The target is an SsgA family sporulation/cell division regulator from an unclassified Amycolatopsis.

Target sequence: MTAHGAFVSFRGHEHHHTLGRRFECMGGCSIDLSYLASNPYIVELEVIRDGTYRRWEISRELLVEGMTEPAGLGMVHVCPTGGMPGRVSVIKRVALATHVELILPRRRLQELLDRSHDIVPAGAESDHYGWDAVFAALGGGC

Starting binder sequence: SLSEEQQIQHGLSYLLRRFEKAKKSGKPVEVEIDGRTFIFNPDGTLIVRDSKTGEILREFSQSYMEELLKSVQ

The predicted pose of the binder on its target:
Amino acid sequence: MTAHGAFVSFRGHEHHHTLGRRFECMGGCSIDLSYLASNPYIVELEVIRDGTYRRWEISRELLVEGMTEPAGLGMVHVCPTGGMPGRVSVIKRVALATHVELILPRRRLQELLDRSHDIVPAGAESDHYGWDAVFAALGGGC
Amino acid sequence: SLSEEQQIQHGLSYLLRRFEKAKKSGKPVEVEIDGRTFIFNPDGTLIVRDSKTGEILREFSQSYMEELLKSVQ
């Protein structure tokens, strides 16, 4: 019973990039993508490799934009994978000099995003999200 | 299933992305949330108005927003 969520699971690849050095291929991994209407702005990405897992919370909007052109100016960057048609890279800074790149099948990411938009259309996220806590956290400003 | 802290962090991340869009375009980004109009300026300031009356409810300086949003980057 999955009234308000979507889930897709597939194989991906993980690369580590250290500043000033060539990347390290860490090999294949299992990637789980999930979306819940109760968390309408976020796609949850779980990376499972060698019995350990890490969880990334990625803006749905960022993933959509990154499917076709480089997107993201902060800790997470999403872009079509260079030289690999049909692949998308999700890149996150995990240490001062280290980025982790996850390479995902474009088709599988699109499948999750399409299903997420059937649940909560783009632009309708605030109908499913309580802003009171965020507004309070903004405080008085200046 | 979200903790209040997660809910706040996800909402603040949304605000950060609006500033990124404003900076990229060089033009203000406006969104309406719960009867309030949020105006994200390219210079990093945020103005919040009542959507019906246009009354300015809150103003946030660039330095205030930078400090607030640095924890979500």
């Amino acid at each position: 019973m999955t009234a308000h969520g979507a889930f897709v699971s597939f194989r991906g690849h993980e690369h580590h990039h250290t500043l000033g050095r060539r990347f390290e291929c860490m090999g294949g991994c299992s990637i789980d993508l999930s979306y819940l209407a109760s968390n309408p702005y976020i796609v949850e990405l779980e990376v499972i490799r060698d019995g350990t897992y890490r969880r990334w919370e990625i803006s749905r909007e960022l993933l959509v934009e990154g499917m076709t052109e480089p997107a993201g100016l902060g800790m997470v960057h999403v872009c079509p994978t260079g030289g690999m048609p049909g692949r998308v890279s999700v890149i996150k800074r995990v240490a001062l000099a280290t980025h982790v790149e996850l390479i995902l099948p474009r088709r599988r990411l699109q499948e999750l995003l399409d299903r997420s938009h059937d649940i909560v259309p783009a632009g309708a996220e605030s109908d499913h999200y309580g802003w009171d806590a965020v507004f309070a956290a903004l405080g008085g400003g200046c | 299933s979200l903790s209040e802290e997660q809910q706040i962090q996800h909402g603040l991340s949304y605000l950060l992305r609006r500033f990124e869009k404003a900076k990229k375009s060089g033009k203000p980004v406006e969104v309406e949330i719960d009867g309030r109009t949020f105006i994200f300026n390219p210079d990093g300031t945020l103005i919040v108005r009542d959507s019906k009356t246009g009354e300015i409810l809150r103003e946030f300086s660039q330095s205030y927003m930078e400090e607030l949003l640095k924890s979500v980057q």

Every structure described here is computed rather than measured, as is every gain, loss or lack of change in binding.

Are the binder mutations G11→S and E59→A together likely to strengthen binding?

Result: No, they are probably neutral, and neither is kept. In the binder's first helix, G11 makes a backbone hydrogen bond to target Y129. Serine still bonds to Y129 and also touches target W131 and V134. On the fourth strand, A59 picks up a backbone hydrogen bond with target C142, while binder I8 loses target A133. New contacts need not add up to a predicted gain.

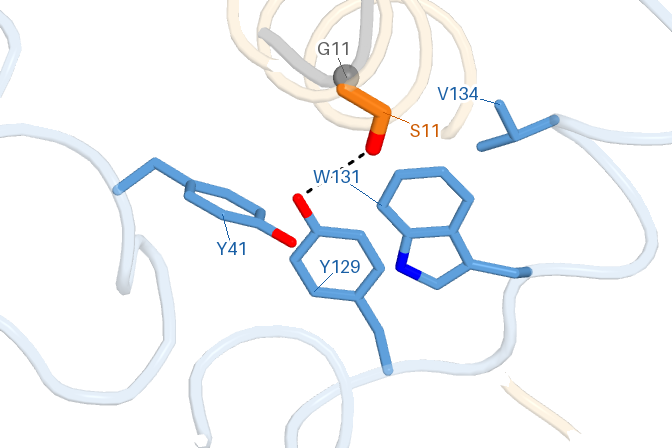
G11→S, with the old side chain in gray, the new one in orange, and target residues Y41, Y129, W131 and V134 in blue. Dashes in these pictures mark polar contacts in a single prediction; a bond that most other predictions lack is treated as absent in the text.

Does F38→L make a better binder, a worse binder, or an equivalent one?

Result: A better binder, by prediction, and this variant becomes the best design so far. Position 38, on the binder's second strand, rests against target F135 as either phenylalanine or leucine. Nearby, binder I33 gains contact with target S126. The smaller side chain may let the sheet settle more comfortably while staying hydrophobic, though the contacts alone do not establish this.

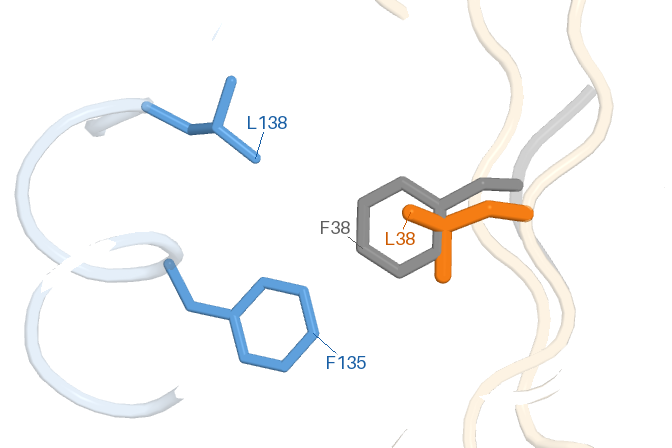
F38→L beside target F135 and L138.

Is this binder improved by R17→Y?

Result: It appears not; predicted binding worsens sharply, and the mutation is dropped. From the first helix, R17 lies against target E61 and L62 and forms salt bridges with E61 and E65. Tyrosine keeps the packing, reaches target L73 and hydrogen-bonds to E65, but it has no charge. Binder L16 also gains target L73 as binder E20 loses it. In this setting, the added nonpolar contact may be too little to repay the lost salt bridges.

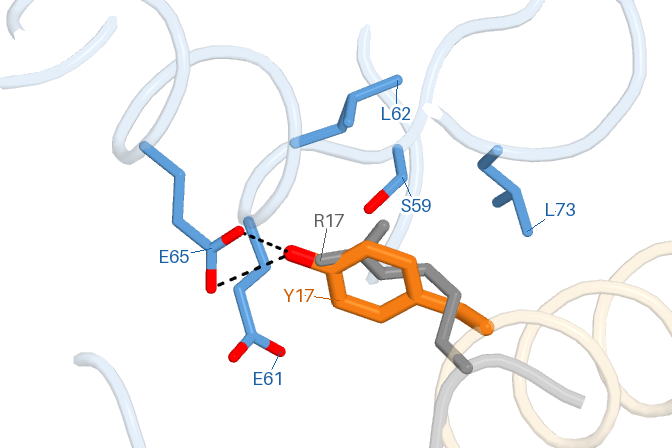
R17→Y among target S59, E61, L62, E65 and L73.

Does Q73→L weaken or strengthen the binder's association with the target?

Result: It is predicted to do neither, so Q73 stays. This last residue of the binder only grazes target M75, and leucine makes similarly faint contact with target G74, M75 and R93. A hydrophobic side chain probably earns little where it is so loosely held.

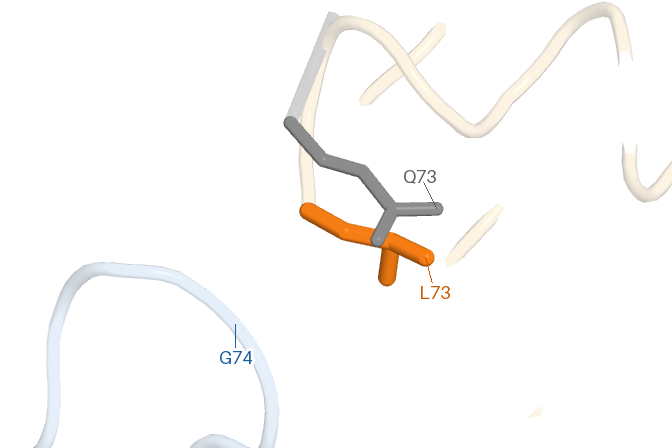
Q73→L near target G74.

Are E4→D and I33→A likely to strengthen binding?

Result: No, they probably weaken it, and both are discarded. Binder E4, early in the first helix, only brushes target A133, and the shorter aspartate makes no lasting contact. I33, on the first strand, spans target S126, W131 and F135, whereas alanine reaches only W131. Binder L15 also loses target L138. Thinner hydrophobic packing is the likelier cause, but the two mutations are not tested separately.

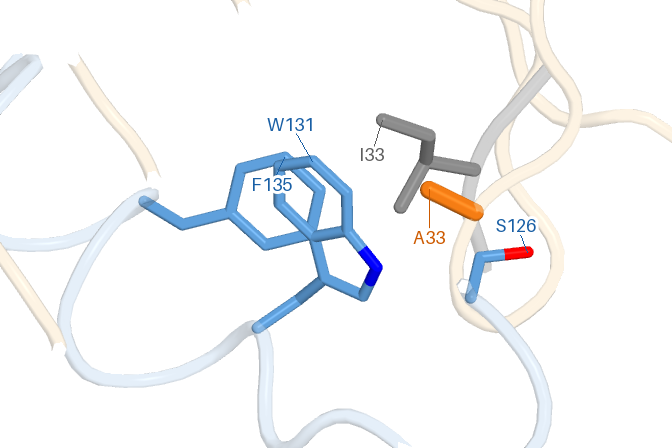
I33→A with target S126, W131 and F135.

With Y14→W and S61→A, is the binder better, worse, or equivalent?

Result: Worse in the model, so neither is carried forward. In the first helix, tryptophan meets the same target residues as Y14, namely Y41 and W131. However, binder L15 loses target W131, and binder I33 loses target S126. The loop mutation S61→A removes only a faint touch on target C142. The larger ring may unsettle its neighbours, although the pairing leaves that uncertain.

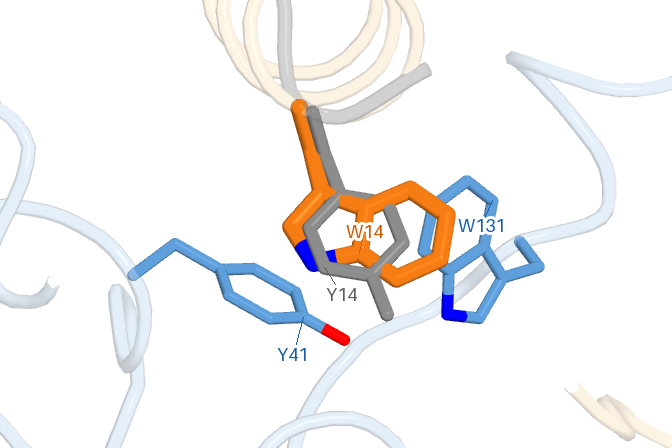
Y14→W next to target Y41 and W131.

Does L2→M improve the binder?

Result: It appears not; predicted binding is about the same, and L2 remains. In the binder's opening loop, leucine and methionine both lean on target N39, so one nonpolar side chain seems to serve as well as the other. A new hydrogen bond from binder Q6 to target E57 brings no clear benefit.

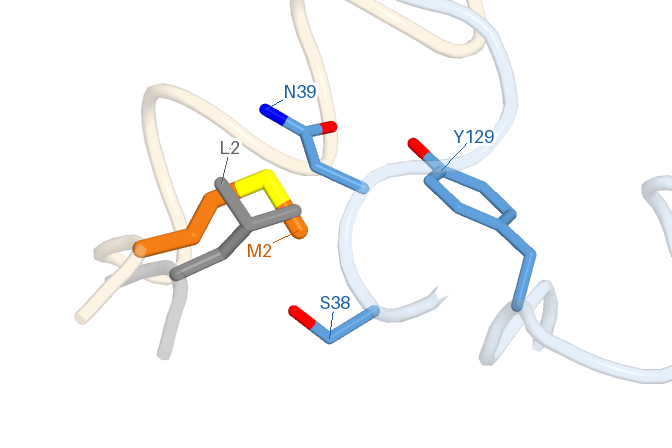
L2→M near target S38, N39 and Y129.

Does the variant with Q7→F and R18→E weaken or strengthen the association?

Result: It is predicted to weaken it greatly, and it is set aside. Both positions are in the first helix. Phenylalanine keeps the backbone hydrogen bond and packing that Q7 has with target Y129, but replaces a hydrogen bond to the backbone of target G130 with simple contact. R18→E turns a salt bridge with target E61 into a meeting of two negative charges, and binder K21 loses its bridge to target E65. Repulsion is a plausible cause, though the phenylalanine may contribute.

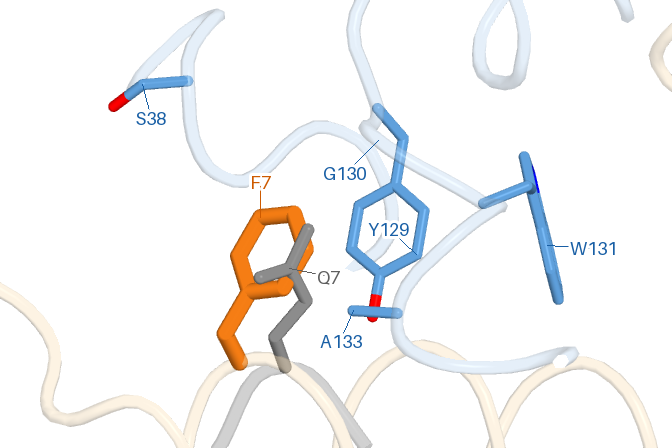
Q7→F with target S38, Y129, G130, W131 and A133.

Is H10→Y likely to strengthen binding?

Result: Yes, likely, and it joins F38→L in the best design so far. H10, in the first helix, hydrogen-bonds to target N39 and E57 and touches I42. Tyrosine gives up those bonds and lies against N39 and I42, while binder L2 gains target Y129. A broader ring may be worth more here than hydrogen bonds that water could also supply.

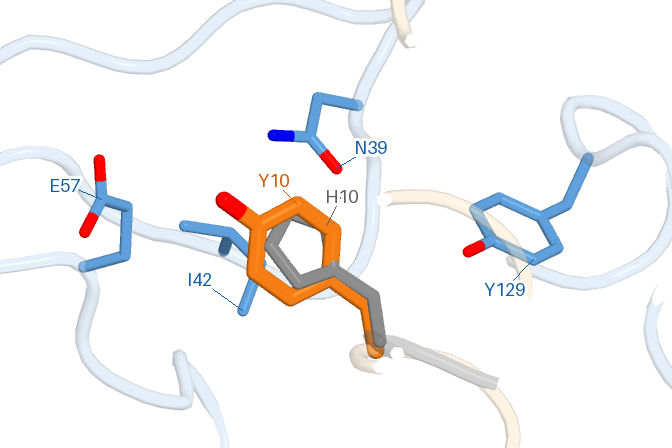
H10→Y among target N39, I42, E57 and Y129.

Do S13→L and R17→Y together give a better, worse, or equivalent binder?

Result: A better binder is predicted, and both mutations enter the best design so far. S13, in the first helix, has no stable partner, but leucine reaches target L73, as binder L16 now does too. Y17 again trades salt bridging for contact with target E61, L62 and L73 and a hydrogen bond to E65, while binder K24 gains a bridge to E65.

Since R17→Y alone fared badly, L13 looks like the helpful change, perhaps completing a hydrophobic cluster around target L73. Binder Y10 is also new since that attempt, so the comparison is imperfect.

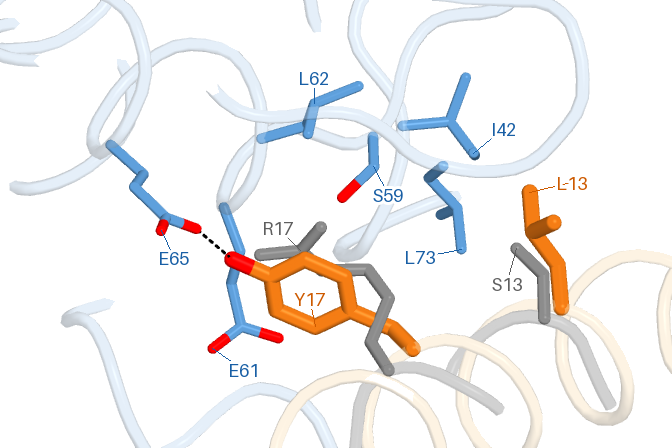
S13→L and R17→Y facing target I42, S59, E61, L62, E65 and L73.

Is the binder improved by Q7→Y and R36→Y?

Result: It appears not; computed binding falls steeply, and both are rejected. Y7 retains the backbone hydrogen bond to target Y129 and adds packing against Y129 and G130, but binder L2 loses its hold on Y129. On the second strand, Y36 touches target F135 just as arginine does. A ring at position 7 may crowd the target's loop, but the contacts do not explain so large a drop or show which mutation causes it.

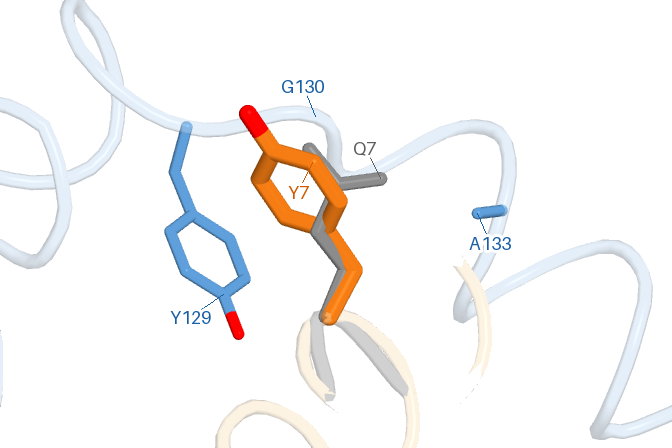
Q7→Y beside target Y129, G130 and A133.

Do Y17→S and L68→H weaken or strengthen the association?

Result: They weaken it substantially in the prediction, and neither is kept. Serine at 17 still touches target L73 but loses E61, L62 and the hydrogen bond to E65. In the binder's second helix, L68 sits against target L138, whereas the more polar histidine only skims A137 and L138. Packing shrinks at two separate sites, and either loss could matter.

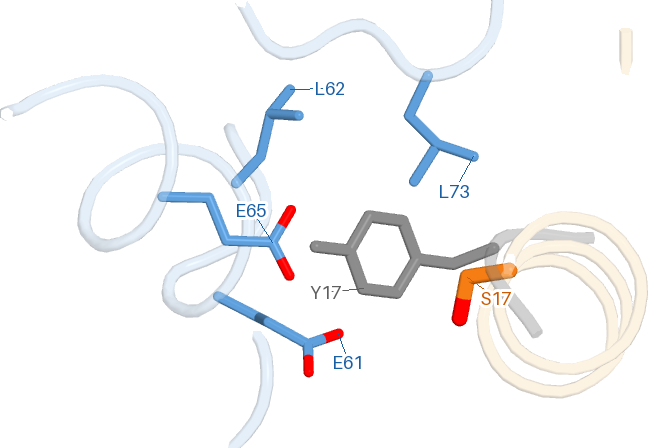
Y17→S with target E61, L62, E65 and L73.

Is the combination of Y17→E and Y64→H likely to strengthen binding?

Result: Yes, likely, and this variant becomes the best design so far. E17 keeps contact with target E61 and L73 and hydrogen-bonds to S59, although its charge sits close to those of E61 and E65. Binder K21 gains a salt bridge with target E61, which may offset the repulsion.

In the second helix, H64 preserves the tyrosine's hydrogen bond to the backbone of target L138 but gives up its packing against L138 and G141. Binder L46 now reaches L138. The contacts do not clearly account for the gain, and neither mutation can claim it alone.

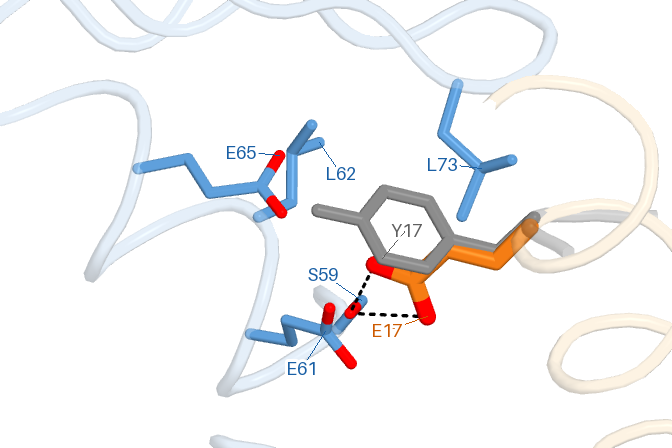
Y17→E among target S59, E61, L62, E65 and L73.

Does K21→E leave the binder better, worse, or equivalent?

Result: Worse, according to the prediction, so K21 stays. This lysine in the first helix forms salt bridges with target E61 and E65. Glutamate loses them and places another negative charge beside E61. As the only mutation in this variant, it gives good evidence that the target's acidic patch favors a positive partner at position 21.

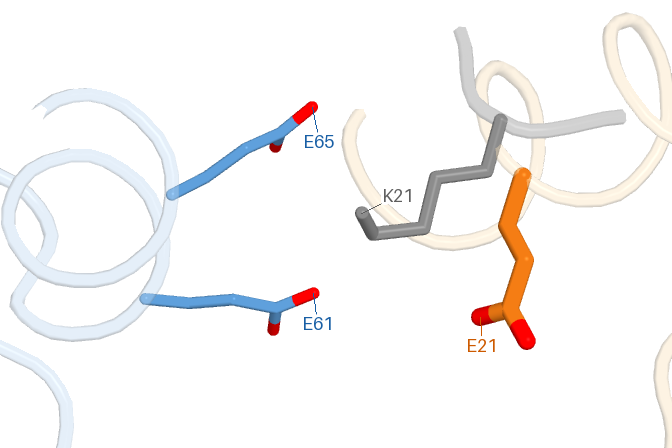
K21→E opposite target E61 and E65.

Does the binder benefit from K24→R?

Result: It appears not; the prediction hardly changes, and lysine is retained. K24, late in the first helix, has no persistent target contact in this design, while arginine forms a salt bridge with target E65. That bridge may add little because it lies at the edge of the interface and binder K21 already pairs with E65.

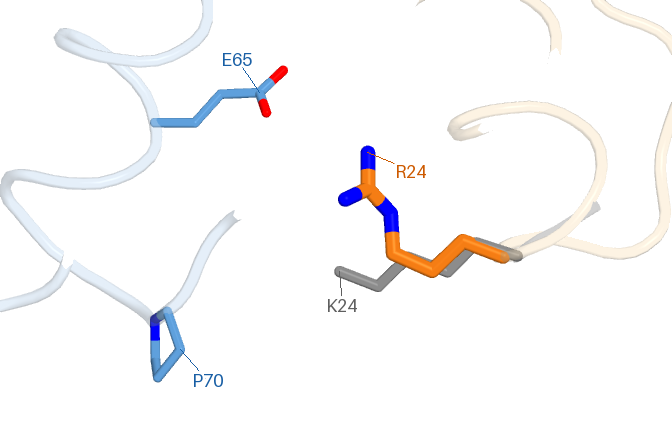
K24→R near target E65 and P70.

Does L13→K weaken or strengthen the association?

Result: It is expected to weaken it, and L13 is kept. Lysine hydrogen-bonds to the backbone of target E57 but gives up leucine's contact with target L73. Binder L16 loses L73 as well, and binder E17 loses target S59 and its packing against E61. New hydrogen bonds from binder Y10 and E20 do not make up the difference. This supports the inference that L13 holds a hydrophobic cluster together.

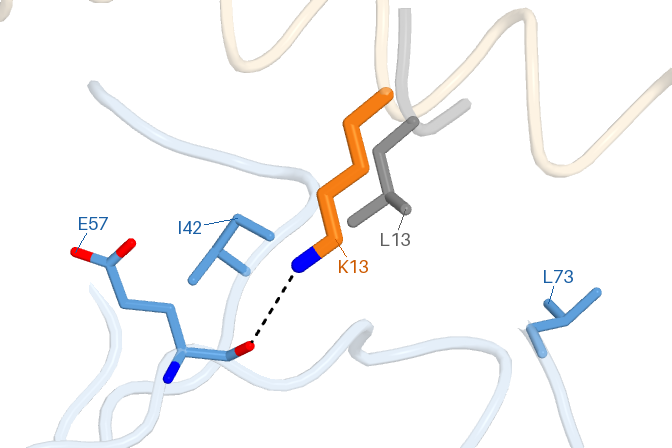
L13→K with target I42, E57 and L73.

Is Q7→E likely to strengthen binding?

Result: No, it is probably neutral, so Q7 remains. Glutamate loses the packing against target Y129 but keeps the backbone hydrogen bond. Position 7 seems to tolerate a charge on a side chain of about the same size.

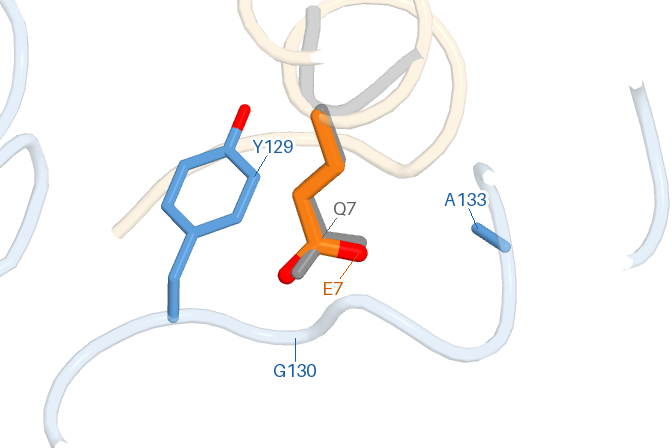
Q7→E beside target Y129, G130 and A133.

Do Q7→M and E17→Y make a better, worse, or equivalent binder?

Result: A worse binder, as modelled, and neither is adopted. M7 keeps the contacts with target Y129 and adds G130. Y17 regains target L62 and the hydrogen bond to E65 but loses the bond to S59. Meanwhile, binder K21 loses its bridge to target E61, and binder L46 and M65 lose target L138. These indirect losses may outweigh the local gains, though the blame cannot be divided between the mutations.

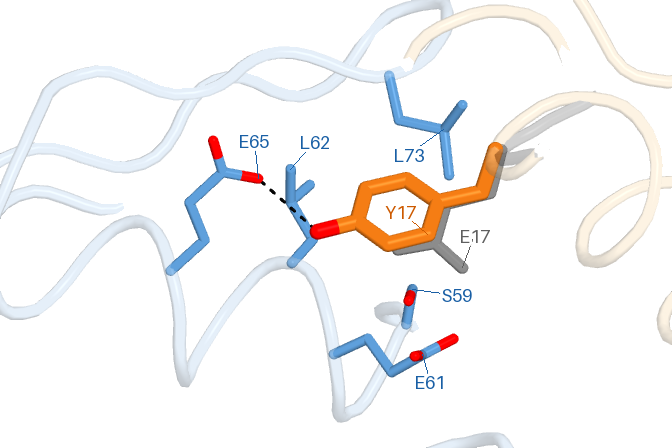
E17→Y among target S59, E61, L62, E65 and L73.

The best design overall carries H10→Y, S13→L, R17→E (by way of tyrosine), F38→L and Y64→H. It is predicted to bind far better than the starting design, and its interface is modelled with confidence.

Final binder sequence: SLSEEQQIQYGLLYLLERFEKAKKSGKPVEVEIDGRTLIFNPDGTLIVRDSKTGEILREFSQSHMEELLKSVQ

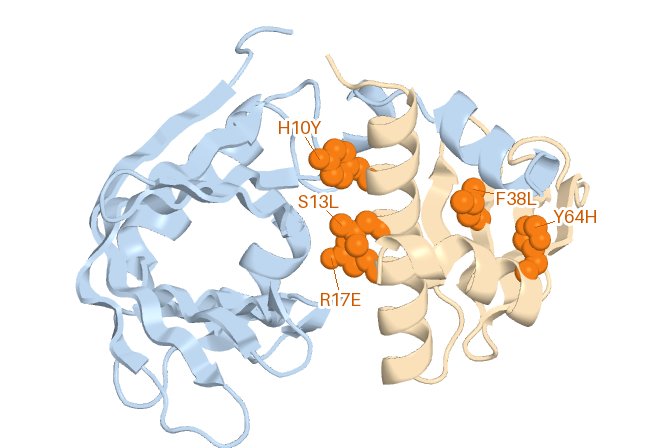
The whole final complex, with the target in pale blue, the binder in pale orange, and side chains that differ from the start as orange spheres.

What, then, does this target want from a binder? The predictions favor hydrophobic cover over target W131, F135 and L138, supplied by binder Y14, L15, I33, L38, L46, F60, M65 and L68, with H64 hydrogen-bonding to the backbone of L138. Bigger is not always better here, since leucine outperforms phenylalanine at 38.

Along the first helix, they favor tyrosine at 10 against target N39 and I42, and leucine at 13 joining L16 on target L73. Glutamine or glutamate suits position 7, whose backbone bonds to target Y129. The target's acidic E61 and E65 call for a positive charge at binder position 21, and probably at 18. Position 17 depends on its surroundings, and the best design has glutamate there despite the nearby acids.

The predictions argue against lysine at 13 and glutamate at 21. With less certainty, because these mutations come in pairs, they also disfavor glutamate at 18, aromatic residues or methionine at 7, tryptophan at 14, serine at 17, tyrosine at 36, and reduced hydrophobic contact at 33 or 68. The substitutions tried at peripheral positions 2, 24 and 73 leave predicted binding about where it was.